# Designing a minibinder for ribosome-binding factor A

Our target is bacterial ribosome-binding factor A.

Target sequence: MSQGSRRERVADLLRSELSELLTRTVKDPGLGFVTLTRVDLTADLQHARVYYTCIGDQQACQNSAKALERAAPFLRRQIGKRLHLKRIPELRFNFDESIGHHERIQELLDGLGLSAQANQATLNDDDAE

Starting binder sequence: SEEDELEMEAEDLMYRVYVRLGNEDLYERLQEYAEAAFRGEGLSKIIEGLEEAIEEIKEVDEELTEKLRRALRRAREARARQ

Predicted complex (target, then binder):
């Protein structure tokens, strides 16, 4: 109970602090609209996977990914100093595909709207009875 | 600490120079200075980074240049006390 909970608390602290740094400090025009969703820490705290979403087309999201990659060493050093961590994890930014799955479900629902028109045609055939 | 605060401010200012100029080679050099300072070389590397950033930005952005010069003065004074 204790160690997993502590790692989760550190991960959430990293997410919160990184979010503030991205909003207030990283003035990179390529960054775009990015939201950090979660952080996965290794047990030894040497590596952190920072998951994010972005809003925009594919090019905007690619630009955001590049901006995050450029900023990663800077963000790591800032976090290390702000949080006074003895070990400061290397940062890897990963697009959060679980959020994209939600958008995929919306696209599927939109497709079913087109299928509803086909269902209407079927109902009209039933009227011929 | 004062040294940590100076390093964080200097790194922020150097990153702003990168954003203002868009010069990738300059960015890589400034990150090397910052990393060296972070790994233990301290204010001497921050001073080198601030000096280079000033030379690159002084004809482009007067306000950022003045912030960099203030940070440089503080870093030099802090190093002299070491």
């Amino acid at each position: 109970m204790s160690q997993g909970s502590r790692r989760e608390r550190v991960a959430d602290l990293l997410r919160s602090e990184l979010s503030e740094l991205l909003t207030r400090t990283v003035k990179d025009p390529g960054l775009g609209f990015v939201t950090l969703t979660r952080v996965d820490l290794t047990a030894d705290l040497q590596h952190a996977r920072v998951y994010y979403t972005c809003i925009g087309d594919q090019q905007a999201c690619q630009n955001s990914a590049k901006a995050l990659e450029r900023a990663a060493p800077f963000l790591r050093r800032q976090i290390g100093k702000r949080l006074h961590l003895k070990r400061i994890p290397e940062l890897r930014f990963n697009f959060d595909e679980s959020i994209g799955h939600h958008e995929r479900i919306q696209e599927l629902l939109d497709g079913l709207g087109l299928s509803a028109q086909a269902n209407q045609a079927t109902l009209n055939d039933d009227d011929a009875e | 600490s004062e040294e940590d605060e100076l390093e964080m401010e200097a790194e922020d200012l150097m990153y702003r120079v990168y954003v203002r100029l868009g010069n990738e080679d300059l960015y890589e050099r400034l990150q090397e200075y910052a990393e060296a300072a972070f790994r233990g070389e301290g204010l001497s590397k921050i001073i080198e980074g601030l000096e280079e950033a000033i030379e690159e930005i002084k004809e482009v952005d007067e306000e950022l240049t003045e912030k960099l010069r203030r940070a440089l003065r503080r870093a030099r004074e802090a190093r002299a006390r070491q």

Every structure and outcome I describe is computed; none comes from an experiment.

## Facing the target's Phe74, Arg77 and Lys81

Let's begin in the binder's first helix, with aspartate in place of Glu11. For the complex, this is predicted to be a strongly affinity-enhancing change. Both acids pack against the target's Phe74 and form a salt bridge with its Arg77, but aspartate, one carbon shorter, no longer packs against that arginine. The binder's Met8 also picks up the target's Arg82. Perhaps the shorter acid lets the helix settle more comfortably. We keep Asp11.

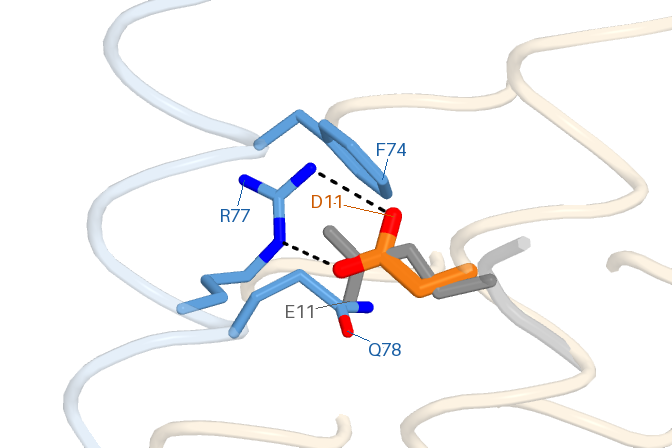
Aspartate in place of Glu11 near Phe74, Arg77 and Gln78, with the old side chain gray, the new one orange and target residues blue. Dashes in these pictures mark polar contacts in a single prediction; the text counts only contacts that most of the models share.

One turn along, phenylalanine in place of Tyr15 yields a binder predicted to grip far less firmly than the best design so far. Tyrosine packs against the target's Ala71 and Phe74 and hydrogen-bonds to its Asp28. With phenylalanine, no reliable binding arrangement emerges. Only the hydroxyl has gone, so I infer that this site needs a polar tip as well as a ring.

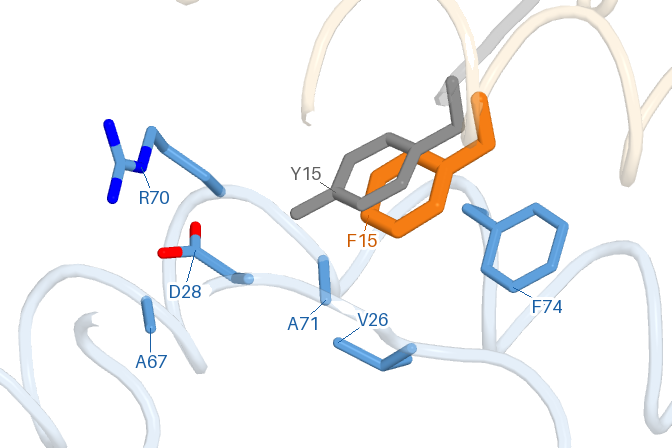
Phenylalanine in place of Tyr15, with target residues including Asp28, Ala71 and Phe74.

In the second helix, we try arginine in place of Glu35. In simulations, this variant binds much less favorably. Glutamate forms a salt bridge with the target's Arg77, whereas the new arginine hardly reaches it. We have probably exchanged an attraction for a repulsion.

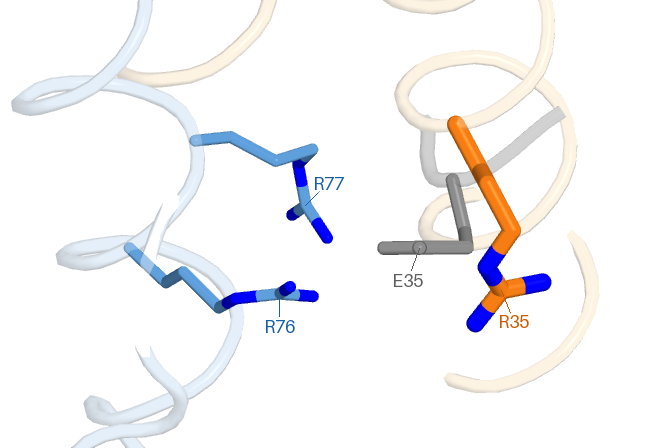
Arginine in place of Glu35, beside the target's Arg76 and Arg77.

Near the binder's amino terminus comes phenylalanine in place of Asp4. The way I read the prediction, this is a large loss for binding. Aspartate rests against the target's Lys81 and pairs with its charge, while the variant cannot be placed with confidence. A bulky, neutral ring seems a poor substitute for that salt bridge.

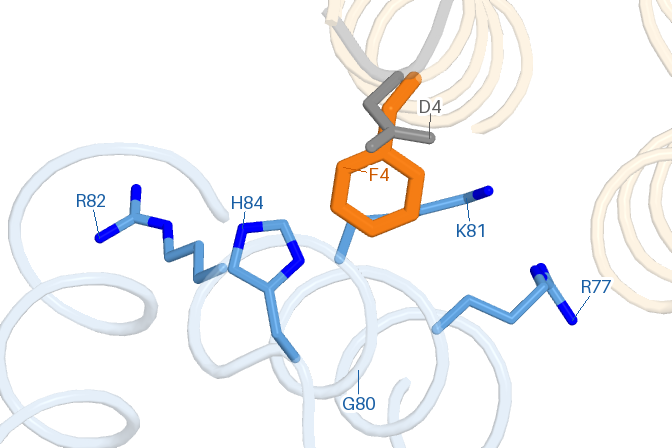
Phenylalanine in place of Asp4, overlaid on the earlier complex near the target's Lys81, Arg82 and His84.

## The binder's loop and the start of its second helix

Now take arginine in place of Gly22, in the loop after the first helix. On its own, this edit is predicted to favor binding. Glycine has no side chain and makes no lasting contact, but arginine reaches the target's Asp28 and forms a salt bridge. That new charge pair is the likely benefit, and we carry Arg22 forward alongside Asp11.

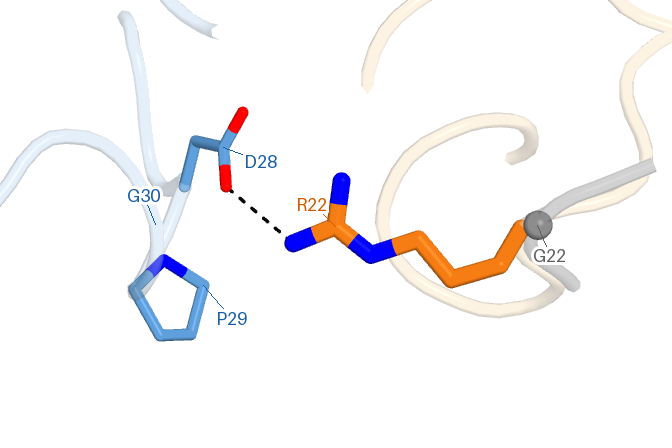
Arginine in place of Gly22, with the target's Asp28, Pro29 and Gly30.

Next is glutamine in place of Glu24, which is computed to be an affinity-reducing change. Glutamate forms a salt bridge with the target's Arg70; glutamine, similar in size but neutral, holds no steady contact. The binder's Tyr15 regains a hydrogen bond to the target's Asp28, but this apparently cannot make up for the missing charge pair.

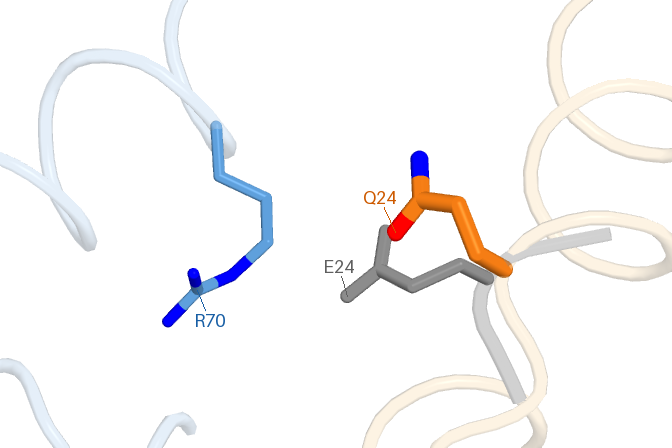
Glutamine in place of Glu24, near the target's Arg70.

Histidine in place of Tyr27 gives a binder expected to grip about as firmly as the best design so far. Tyrosine packs against the target's Arg70 and hydrogen-bonds to its backbone. Histidine keeps only the packing, while the binder's Val19 gains contact with the target's Lys27. The hydrogen bond may be dispensable, but with no advantage to show for the edit, Tyr27 stays.

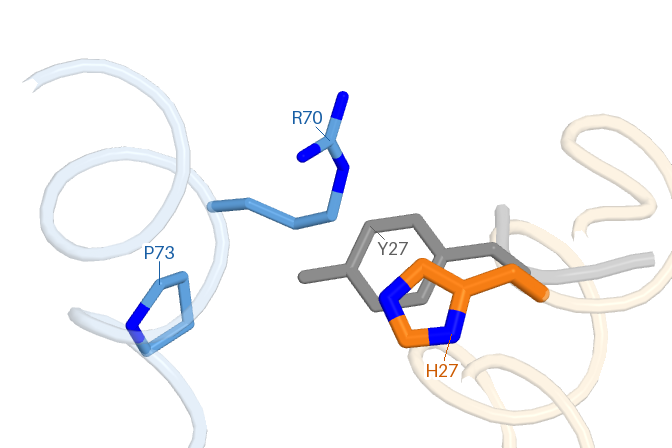
Histidine in place of Tyr27, with the target's Arg70 and Pro73.

## The middle of the binder's first helix

We return to the first helix with isoleucine in place of Tyr15. In simulations, this variant binds far less favorably than the best design so far. Tyrosine lies against the target's Ala71 and Phe74, but with isoleucine the complex has no dependable arrangement. A branched hydrocarbon offers neither a flat ring nor a hydroxyl, so hydrophobicity alone seems insufficient.

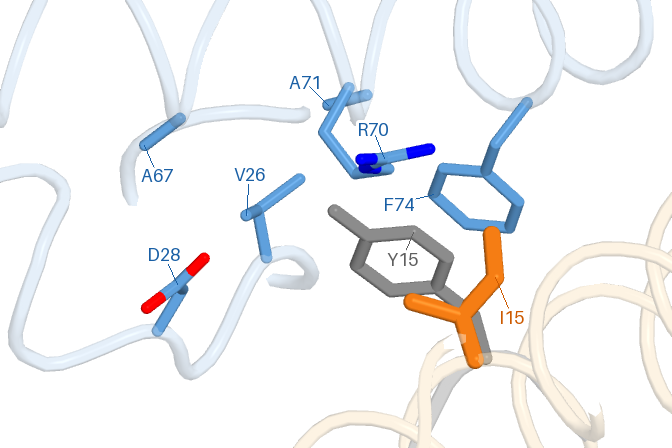
Isoleucine in place of Tyr15, overlaid on the earlier complex near the target's Asp28, Ala71 and Phe74.

What about lysine in place of Asp11? I read the prediction as a major loss for binding. Aspartate touches the target's Phe74 and pairs with its Arg77, whereas the lysine variant finds no convincing way to sit on the target. A long, positive side chain aimed at that arginine would presumably be repelled.

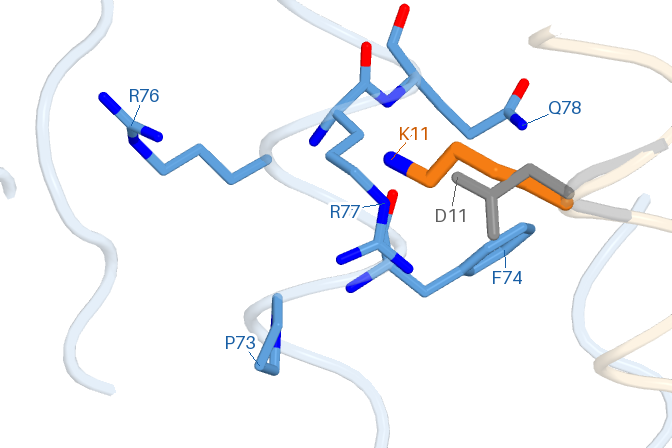
Lysine in place of Asp11, overlaid on the earlier complex near the target's Phe74, Arg76 and Arg77.

Taken alone, aspartate in place of Tyr15 appears in the predictions to disfavor binding strongly. Again, a complex in which tyrosine packs against the target's Ala71 and Phe74 gives way to an uncertain one. Aspartate is polar, but short and charged. Together, the three replacements suggest that this site wants tyrosine's combination of reach, ring and hydroxyl.

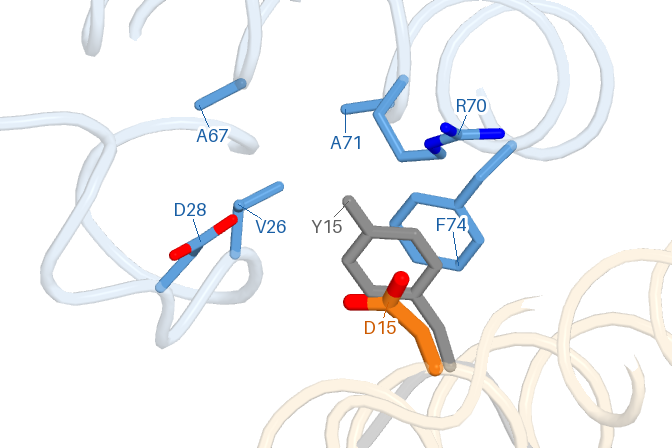
Aspartate in place of Tyr15, overlaid on the earlier complex near the target's Asp28, Arg70, Ala71 and Phe74.

Now consider threonine in place of Asp12. This is predicted to be an affinity-enhancing change. Aspartate packs against the target's Phe74, and threonine touches both Phe74 and Thr25. The binder's Arg16 also hydrogen-bonds to the backbone of Thr25 and packs against the target's Lys27, despite their like charges. A neutral side chain probably suits the surface of Phe74 better than an acid without a partner. Thr12 joins Asp11 and Arg22.

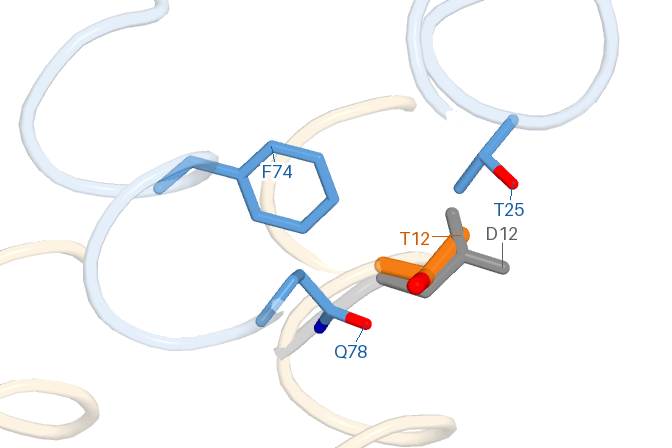
Threonine in place of Asp12, with the target's Thr25, Phe74 and Gln78.

Phenylalanine in place of Met8 produces a binder modelled to hold the target less firmly. Methionine packs against the target's Gln78, Lys81 and Arg82, with a backbone hydrogen bond to Gln78. Phenylalanine retains only the packing with Gln78 and Lys81. Elsewhere, the binder's Tyr15 gains the target's Val26, but Asp4 stops packing against Lys81 and Phe38 leaves Gly80. I suspect the rigid ring fits less easily than a flexible chain.

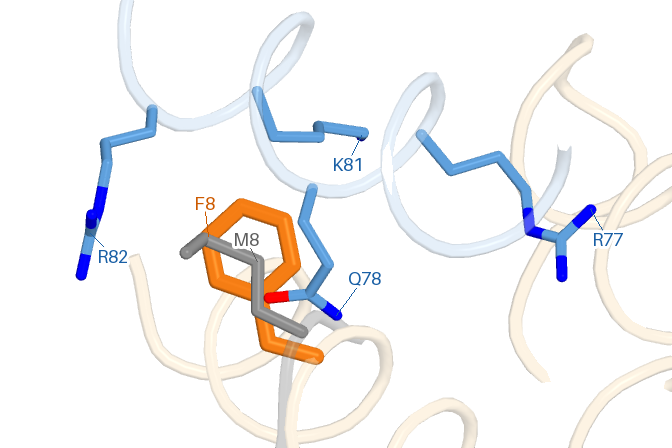
Phenylalanine in place of Met8, with the target's Gln78, Lys81 and Arg82.

With glutamine in place of Asp11, the simulated complex is far less favorable than that of the best design so far. Glutamine still touches the target's Phe74 and adds packing against its Arg77, but the salt bridge becomes an ordinary hydrogen bond. Recall glutamate and lysine here: the position seems to need both a short side chain and a negative charge.

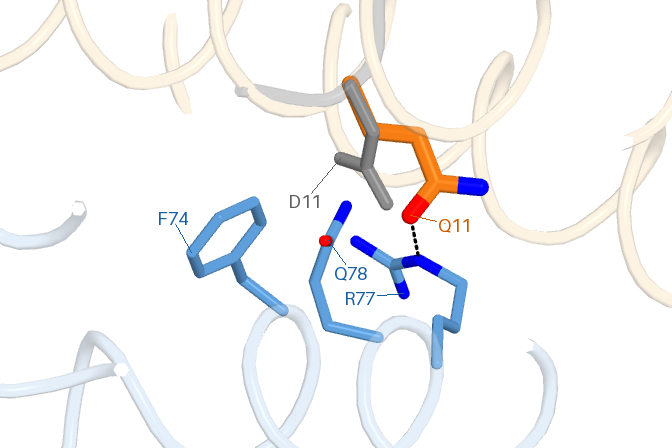
Glutamine in place of Asp11, with the target's Phe74, Arg77 and Gln78.

Then comes leucine in place of Thr12. As I see the prediction, this is more or less a non-event for binding. Both residues pack against the target's Thr25 and Phe74. The binder's Tyr15 adds contacts with the target's Val26 and Asp28, including a hydrogen bond to the latter, yet these bring no clear benefit. Threonine's hydroxyl seems unnecessary, though we keep Thr12.

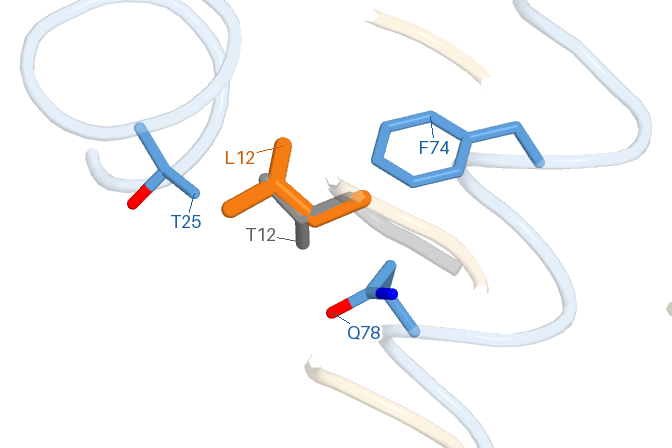
Leucine in place of Thr12, with the target's Thr25, Phe74 and Gln78.

## Facing the target's Ile88, Arg70 and Thr25

In the binder's second helix, arginine in place of Phe38 is by itself predicted to disfavor binding heavily. Phenylalanine packs against the target's Arg77, Gly80, Lys81 and Ile88. Arginine keeps only Arg77 and brings its positive charge close to Arg76. The binder's Asp11 and Tyr15 gain some packing, but Asp4 loses its packing against Lys81 and Tyr27 lets go of Arg70. Lost nonpolar contact and charge repulsion probably both contribute.

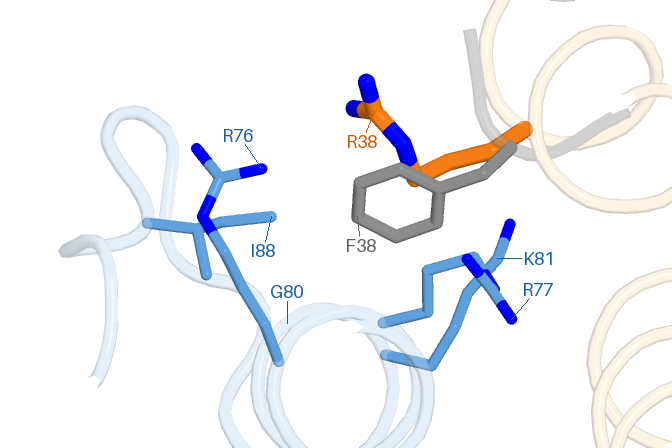
Arginine in place of Phe38, with the target's Arg76, Arg77, Gly80, Lys81 and Ile88.

Phenylalanine in place of Tyr27 is computed to be roughly affinity-neutral. The ring still packs against the target's Arg70, although the hydrogen bond to its backbone is gone. As with histidine, ring packing seems to be enough, and Tyr27 stays. Notice how differently the same edit fares at position 15: a hydroxyl's worth depends on where it sits.

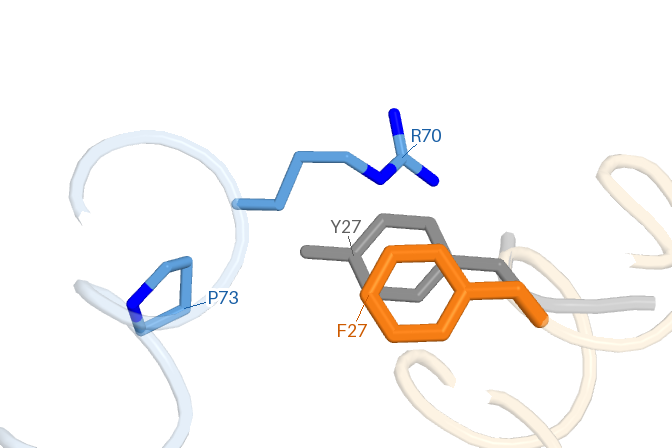
Phenylalanine in place of Tyr27, beside the target's Arg70 and Pro73.

Isoleucine in place of Thr12 yields a binder expected to grip about as firmly as the best design so far. It keeps threonine's contacts with the target's Thr25 and Phe74 and adds Gln78, while the binder's Met8 stops packing against Gln78. That looks like an even trade, so Thr12 remains. Threonine, leucine and isoleucine fare alike, suggesting that what counts is an uncharged side chain able to pack here.

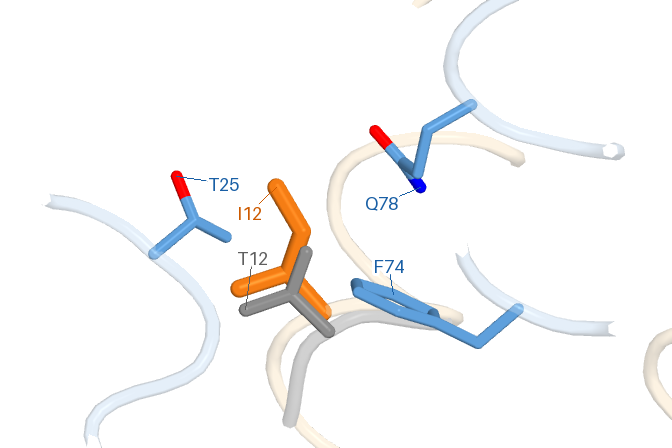
Isoleucine in place of Thr12, with the target's Thr25, Phe74 and Gln78.

## The interface as a whole

The best design overall carries aspartate in place of Glu11, threonine in place of Asp12 and arginine in place of Gly22. Its interface is modelled with confidence, and it is predicted to bind far better than the starting design.

Final binder sequence: SEEDELEMEADTLMYRVYVRLRNEDLYERLQEYAEAAFRGEGLSKIIEGLEEAIEEIKEVDEELTEKLRRALRRAREARARQ

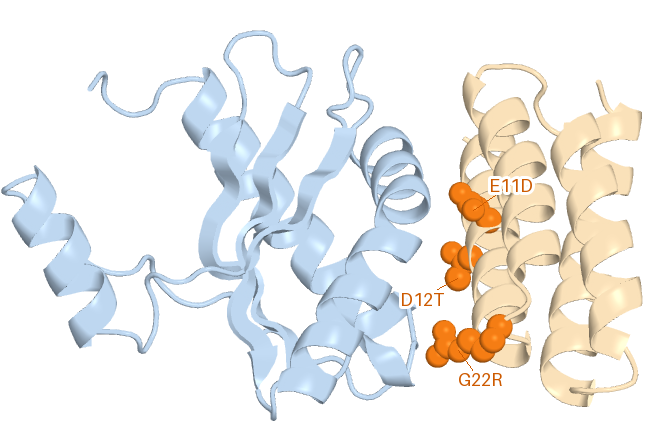
The final complex, with the target pale blue, the binder pale orange and the side chains that differ from the start shown as orange spheres.

So what does this target want? Its binding surface is rich in positive charge, and the predictions favor answering that with acids on the binder: Asp4 for the target's Lys81, Glu24 for its Arg70, and Asp11 and Glu35 for its Arg77. At position 11, they prefer the shorter acid. The added positive charge they reward is Arg22, opposite the target's Asp28.

Among those charges, the predictions favor well-fitted packing. That means a flexible methionine at binder position 8, an uncharged threonine, leucine or isoleucine at 12, tyrosine at 15 against the target's Ala71 and Phe74, and phenylalanine at 38 reaching its Ile88. Position 27 accepts any of the three rings tried.

What they advise against is neutralizing the paired acids, placing positive side chains opposite the target's Arg77, putting phenylalanine at binder position 4 or 8, and taking away either the ring or the hydroxyl of Tyr15.